Client: The target is ribosome-associated translation inhibitor RaiA: MRITARNFELTETLREYISKRLGHLNRYSDHIIDSEIILIEERGQYKGEMIVKVKGRTIKAETKDNDVLKVVDELKDIVIRELKKYEEKLKDHRR

The starting binder is: MSEEERERILAELRDTLNDRLEEALASSPETRRKFKDTLMGVGVAFISRIVREKDPARKQFLKSMLDIINEVFAKVRARVEEDARQ

Predicted starting complex, target first:
Amino acid sequence: MRITARNFELTETLREYISKRLGHLNRYSDHIIDSEIILIEERGQYKGEMIVKVKGRTIKAETKDNDVLKVVDELKDIVIRELKKYEEKLKDHRR
Amino acid sequence: MSEEERERILAELRDTLNDRLEEALASSPETRRKFKDTLMGVGVAFISRIVREKDPARKQFLKSMLDIINEVFAKVRARVEEDARQ
Repeated sequence: MRITARNFELTETLREYISKRLGHLNRYSDHIIDSEIILIEERGQYKGEMIVKVKGRTIKAETKDNDVLKVVDELKDIVIRELKKYEEKLKDHRR
Repeated sequence: MSEEERERILAELRDTLNDRLEEALASSPETRRKFKDTLMGVGVAFISRIVREKDPARKQFLKSMLDIINEVFAKVRARVEEDARQ
């Protein structure tokens, strides 16, 4: 998973935290091709975008907060919810 | 707090964390992983504090402390990665 930080320093402990919190998305889908998180600091706010490519489509999540750790946690929750919906649609397909 | 006091505290933090690092490097792979996770948590807590700090001098002091934490973190992480290859 690619991690990009803009307008603030991505320290090694923050990078490790992100990797640990988001490192197990494959528990929710075997169809993940690629994933990326982009964090941007502006005027005391952090915007986060996460892009998860799966077979057949792309899942995008975004959020913002003044606490970068809350941004990471919310992105995780959104992406997990979308992965579960994606997998349900695959199973619900009676072909 | 004076500049001299800040530098003394930074030196003491560095010495303390290096001692803990030496102990971890001499211990089991499990102990090194636990130390790495502890440092990650400490570093993350400093990030939260730095984000909220408004005084430039205190903010810089907290950043200097975080720099030391990250230096030691990088060393134990490298050994944890080496452990995983063996």

Consultant: Every structure and outcome here is computed rather than measured.

Client: In binder substitutions p.Leu39Arg/p.Ala74Phe, the old residues only graze target Thr13 and Glu12, respectively. Would this mutant hold on more firmly?

Consultant: No, far less firmly, by prediction, with no reliable binding arrangement. Both larger side chains may crowd the interface.

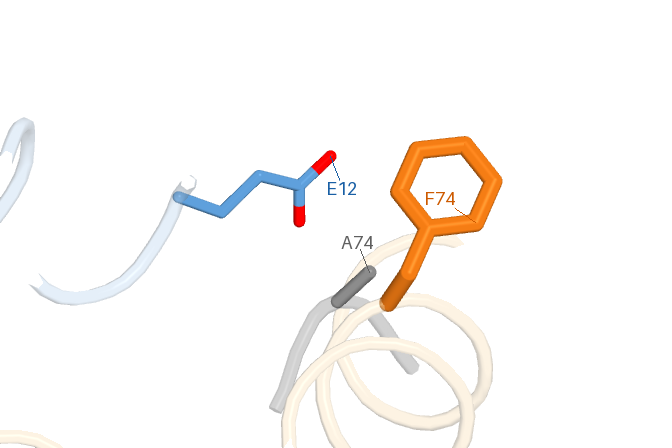
p.Ala74Phe overlaid on the earlier pose near target Glu12, with old side chains gray, new ones orange and target residues blue. Only one of the repeated predictions is pictured each time, with dashes for its possible hydrogen bonds; the text follows the consensus of the predictions, so the two can differ.

Client: Binder Met40 lies against target Glu16, Tyr17 and Lys20. Is p.Met40Gln beneficial, detrimental or neutral?

Consultant: Strongly detrimental in the model, which cannot place the binder confidently. Glutamine is similar in length but polar, so this patch probably needs a hydrophobic partner.

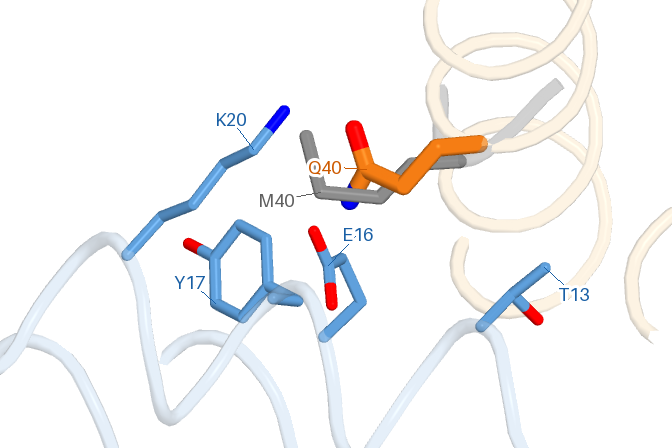
p.Met40Gln with target Thr13, Glu16, Tyr17 and Lys20.

Client: Binder Val51 touches target Tyr46, Asn70 hydrogen-bonds to target Thr13, and Phe73 covers target Glu12, Thr13 and Glu16. True or false: p.Val51Trp/p.Asn70Lys/p.Phe73Lys costs binding.

Consultant: True, a large predicted loss, leaving the pose uncertain. Removing both Asn70's hydrogen bonds and Phe73's ring could explain it.

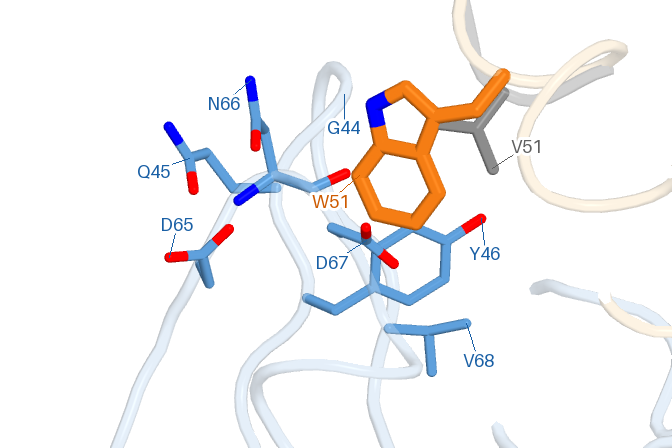
p.Val51Trp overlaid on the earlier pose near target Tyr46, Asn66 and Asp67.

Client: Would p.Val51Tyr/p.Leu66His tighten the hold? Binder Val51 meets target Tyr46, while Leu66 brushes target Thr13.

Consultant: No, the predicted hold is about the same. Tyr51 reaches target Phe8, Glu41 and Tyr46, and His66 meets target Thr11. Extra contact need not help, and the baseline stays.

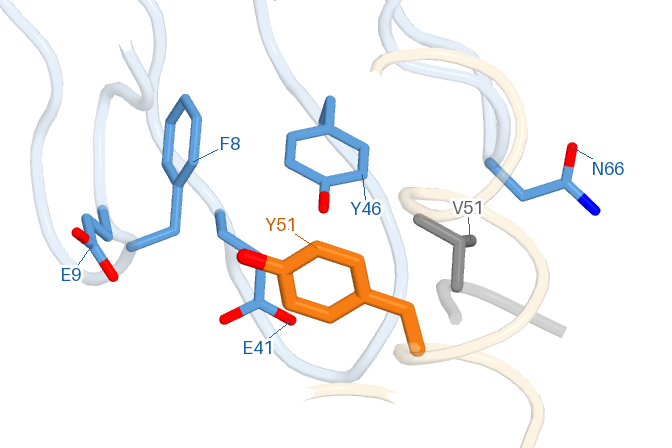
p.Val51Tyr with target Phe8, Glu41 and Tyr46.

Client: Binder Asp37 forms a salt bridge with target Lys20 but sits near like-charged target Glu16, and Asn70 bonds to target Thr13. How would you label p.Asp37Thr/p.Asn70Thr?

Consultant: Predicted to be very detrimental, without a dependable pose. The salt bridge is forfeited, and threonine may be too short to replace asparagine's hydrogen bonds.

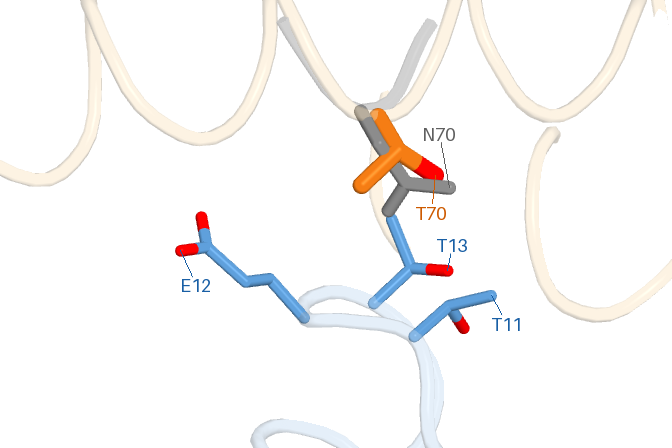
p.Asn70Thr with target Thr11, Glu12 and Thr13.

Client: True or false: p.Val51Ile/p.Phe73Ile/p.Arg77Lys weakens binding. Binder Val51 touches target Tyr46, Phe73 covers target Glu12, Thr13 and Glu16, and Arg77 pairs with that Glu12.

Consultant: True, predicted binding falls sharply and no clear pose emerges. Isoleucine may be a poor substitute for Phe73's flat ring, though nothing isolates that.

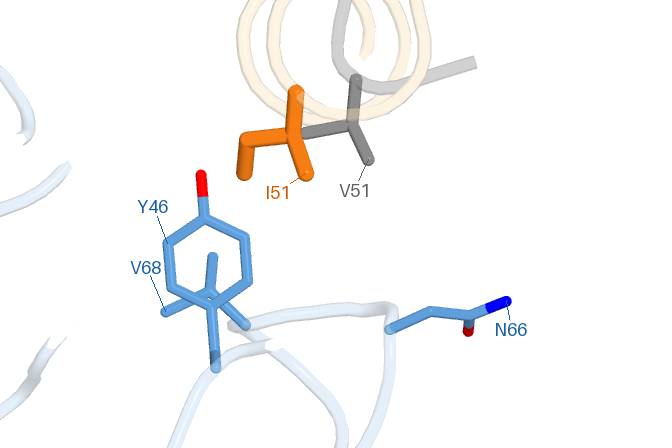
p.Val51Ile with target Tyr46, Asn66 and Val68.

Client: Binder Leu39 skims target Thr13, and Asn70 bonds to its side chain and backbone. Does p.Leu39Tyr/p.Asn70Leu grip better?

Consultant: No, the expected grip is far weaker and the placement unreliable. Leucine's side chain cannot hydrogen-bond, and tyrosine's bulk may contribute.

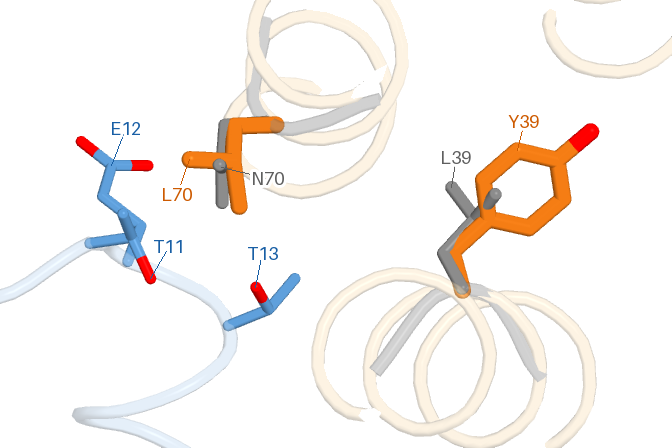
p.Asn70Leu and p.Leu39Tyr overlaid on the earlier pose near target Thr11, Glu12 and Thr13.

Client: Which label fits p.Met40Phe/p.Val51Ser? Binder Met40 contacts target Glu16, Tyr17 and Lys20, and Val51 contacts target Tyr46.

Consultant: Beneficial, by prediction, making this the baseline. Phe40 keeps methionine's contacts and adds target Thr13, while Ser51 meets target Asp67. The ring plausibly covers the target helix better, but credit cannot be divided. Binder Lys36 and Asp37 lose their salt bridges, while Arg77 gains one to target Glu16.

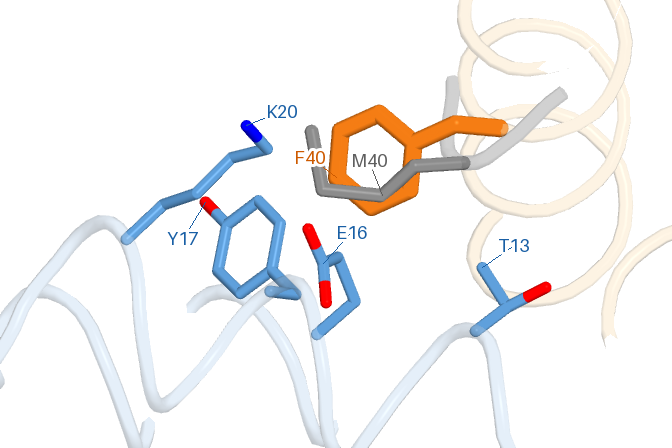
p.Met40Phe with target Thr13, Glu16, Tyr17 and Lys20.

Client: Binder Phe40 now spans target Thr13, Glu16, Tyr17 and Lys20, Ser51 touches target Asp67, and Phe73 touches target Glu12 and Glu16. True or false: p.Phe40Ile/p.Ser51Tyr/p.Phe73Asn loses binding.

Consultant: True, heavily, in a prediction with no trustworthy pose. Tyr51 was tolerated earlier, so losing both phenylalanine rings seems the likelier cause.

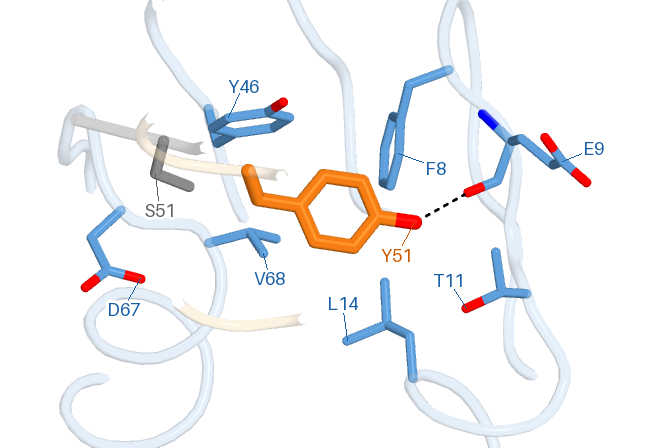
p.Ser51Tyr with target Phe8, Tyr46, Asp67 and Val68.

Client: Would p.Ile47Val/p.Lys59Trp bind more firmly? Binder Ile47 nestles against target Thr13, Leu14 and Leu69, while Lys59 hardly reaches target Glu41.

Consultant: No, less firmly, as modelled. Val47 loses target Leu14, Trp59 finds no steady partner, and binder Asn70 loses its bond to target Thr13's backbone. Valine may underfill the site.

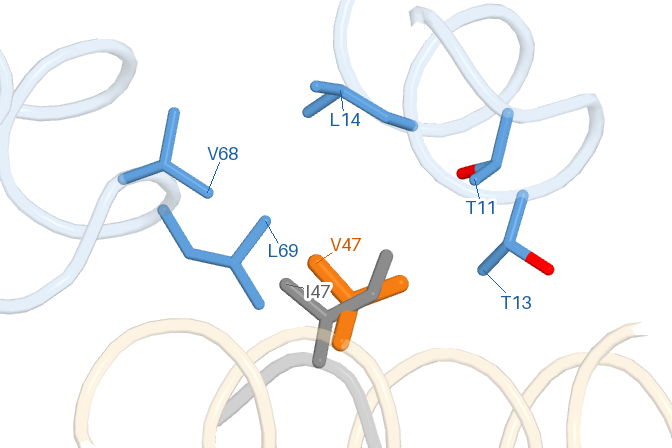
p.Ile47Val with target Thr13, Leu14 and Leu69.

Client: Binder Lys36 has no steady target contact now. Is p.Lys36Tyr beneficial, detrimental or neutral?

Consultant: Neutral, by prediction, so it is not kept. Tyr36 touches and hydrogen-bonds to target Glu16, but a bond probably competing with water may earn little.

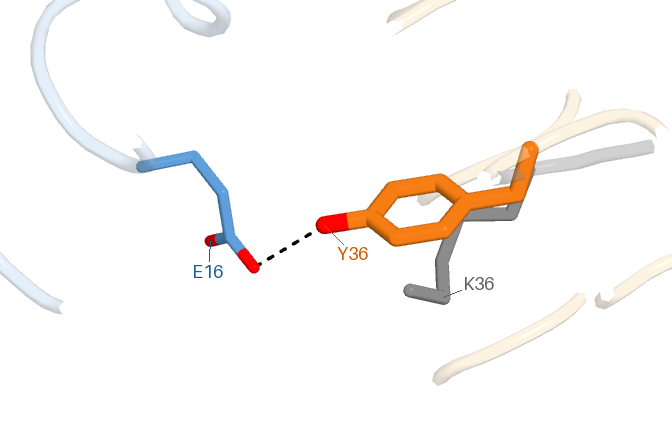
p.Lys36Tyr with target Glu16.

Client: Binder Val44 touches target Tyr17, Ala74 grazes target Glu12, and Arg77 bridges target Glu12 and Glu16. True or false: p.Val44Leu/p.Ala74Val/p.Arg77Lys costs binding.

Consultant: False; it gains predicted binding and becomes the baseline. Leu44 reaches target Thr13, Tyr17 and Leu69, Val74 rests against target Glu12, and Lys77 keeps both salt bridges. Binder Asn70 adds a bond to target Glu12's backbone. Modestly larger hydrophobic side chains probably fill gaps, though no substitution is isolated.

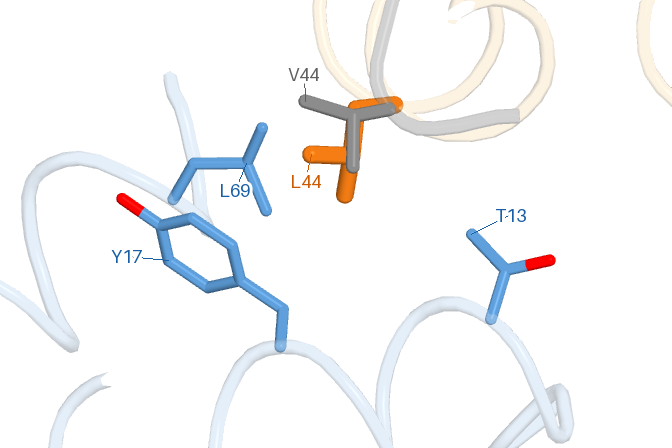
p.Val44Leu with target Thr13, Tyr17 and Leu69.

Client: Binder Phe40 and Leu44 both contact target Thr13 and Tyr17, among others. Ser51 touches target Tyr46 and Asp67 and bonds to target Val68's backbone. Would p.Phe40Met/p.Leu44Val/p.Ser51Val hold tighter?

Consultant: No, the computed hold weakens. Met40 and Val44 both miss target Thr13, and Val51 retains only target Tyr46. Thinner packing and the missing serine hydroxyl could both matter.

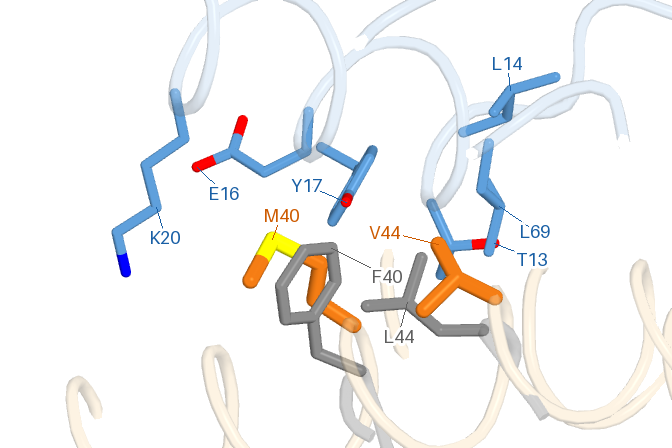
p.Phe40Met and p.Leu44Val with target Thr13, Tyr17 and Leu69.

Client: What label suits p.Phe40Met/p.Ile47Val/p.Lys77Arg? Binder Phe40 spans target Thr13 to Lys20, Ile47 meets target Thr13, Leu14 and Leu69, and Lys77 bridges target Glu12 and Glu16.

Consultant: Detrimental, by prediction. Met40 lacks the contact with target Lys20, and Val47 the one with target Thr13. Arg77 preserves both bridges, so reduced packing is the likelier explanation.

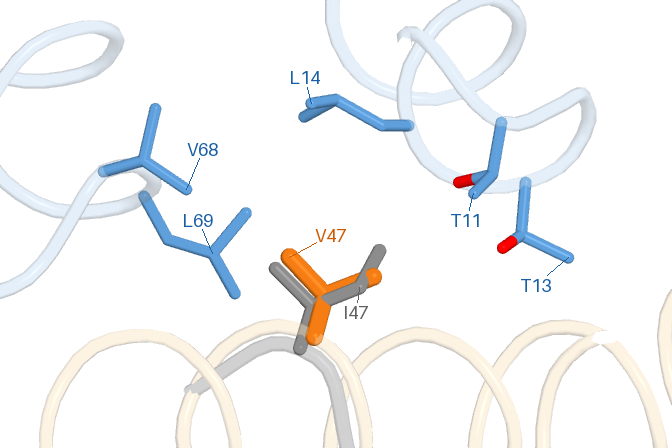
p.Ile47Val with target Thr13, Leu14 and Leu69.

Client: True or false: p.Ile47Asp sacrifices binding. Binder Ile47 still lies against target Thr13, Leu14 and Leu69.

Consultant: False; predicted binding improves, and this becomes the baseline. Asp47 hydrogen-bonds to target Thr11, Thr13 and the backbone of Leu14, which it still touches. At the start of this target helix, hydroxyls and a free backbone NH can welcome a carboxylate, apparently more than a hydrophobic side chain. The gain comes despite binder Lys77 losing its bridge to target Glu12.

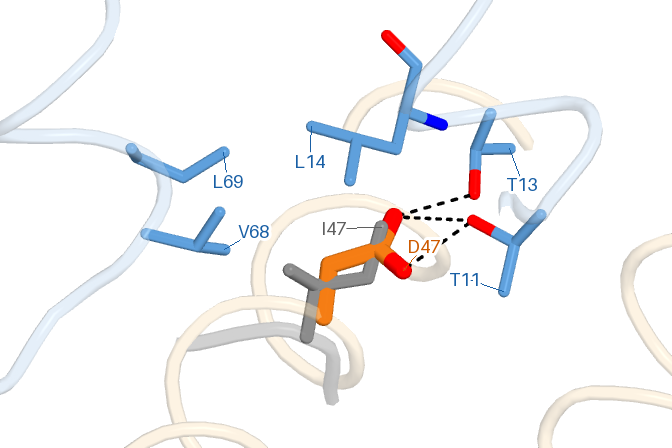
p.Ile47Asp with target Thr11, Thr13 and Leu14.

Client: Binder Ser51 now touches target Tyr46 and Val68 and bonds to the backbone at target Asn66 and Val68. Would p.Ser51Trp grip more firmly?

Consultant: No, less firmly, the model suggests. Trp51 contacts target Tyr46, Asn66 and Asp67 and keeps the Asn66 bond, but loses Val68. Binder Arg52 also stops resting on that loop, so the bulky ring may displace better contacts.

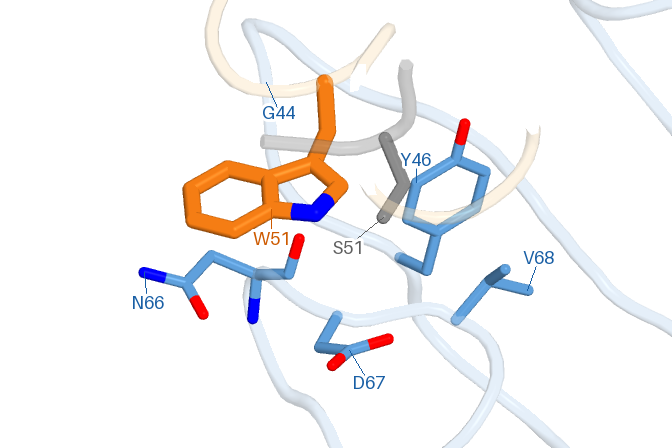
p.Ser51Trp with target Tyr46, Asn66, Asp67 and Val68.

Client: Binder Asn70 bonds to target Thr13's side chain and the backbone at target Glu12 and Thr13, while Val74 touches that Glu12. How would you label p.Asn70His/p.Val74Asn?

Consultant: Severely detrimental, by prediction. His70 touches target Thr11 and still bonds to Thr13's side chain, but both backbone bonds vanish. Asn74's new hydrogen bond to target Glu12 apparently cannot compensate.

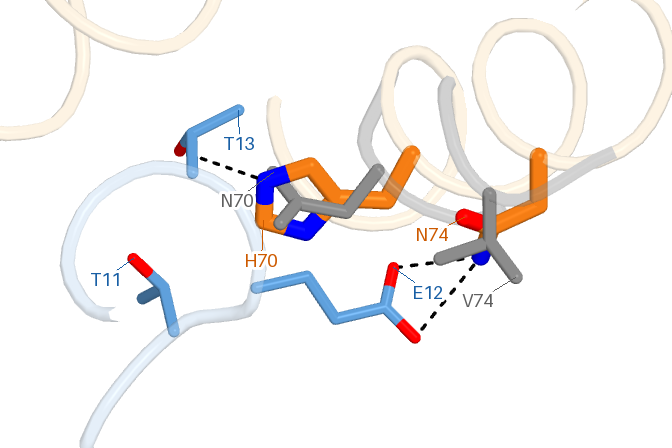
p.Asn70His and p.Val74Asn with target Thr11, Glu12 and Thr13.

Client: True or false: p.Ser51Glu costs binding. Binder Ser51 touches target Tyr46 and bonds to the backbone at target Asn66 and Val68.

Consultant: True, the predicted loss is large, with no convincing pose. Glutamate probably brings unwelcome charge near target Asp67 while giving up serine's hydrogen bonds.

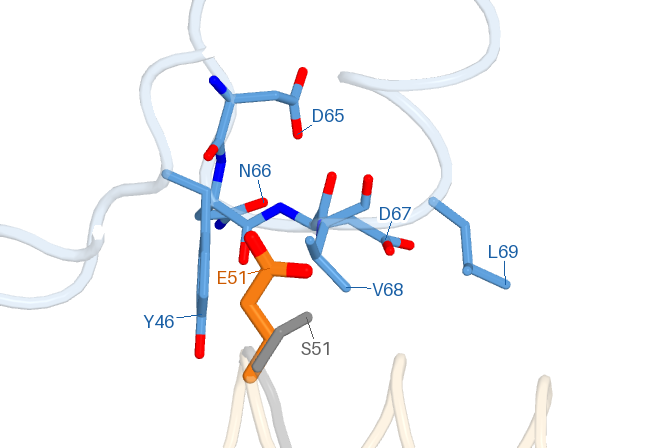
p.Ser51Glu overlaid on the earlier pose near target Asn66, Asp67 and Val68.

Client: Which design comes out best?

Consultant: The one carrying p.Met40Phe/p.Val44Leu/p.Ile47Asp/p.Val51Ser/p.Ala74Val/p.Arg77Lys, predicted to bind far better than the start, with a confident interface: MSEEERERILAELRDTLNDRLEEALASSPETRRKFKDTLFGVGLAFDSRISREKDPARKQFLKSMLDIINEVFVKVKARVEEDARQ

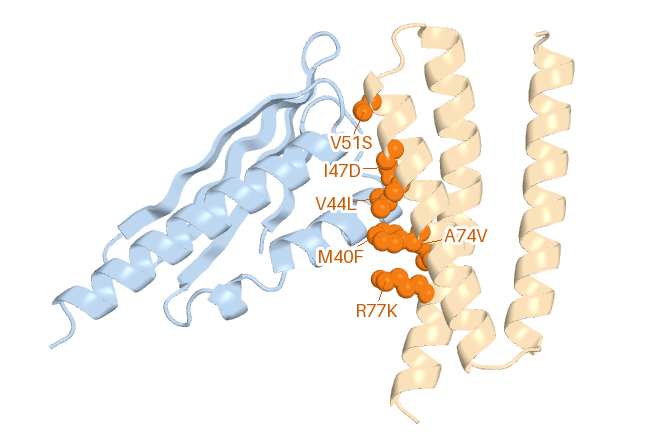
The final complex, with the target pale blue, the binder pale orange and side chains differing from the start as orange spheres.

Client: What does this target want from a binder?

Consultant: The predictions favor hydrogen bonds around target Thr11 to Leu14, supplied by binder Asp47 and Asn70. Alongside, they favor hydrophobic cover: binder Phe40 and Leu44 over target Tyr17, and Phe73 and Val74 by target Glu12. Small, polar Ser51 suits the backbone at target Asn66 to Val68, and a positive charge at binder position 77 complements target Glu16.

They disfavor glutamine at binder position 40 and tryptophan or glutamate at 51. Every mutant replacing binder Asn70 or Phe73, or enlarging Leu39, also fares far worse, though always alongside other substitutions.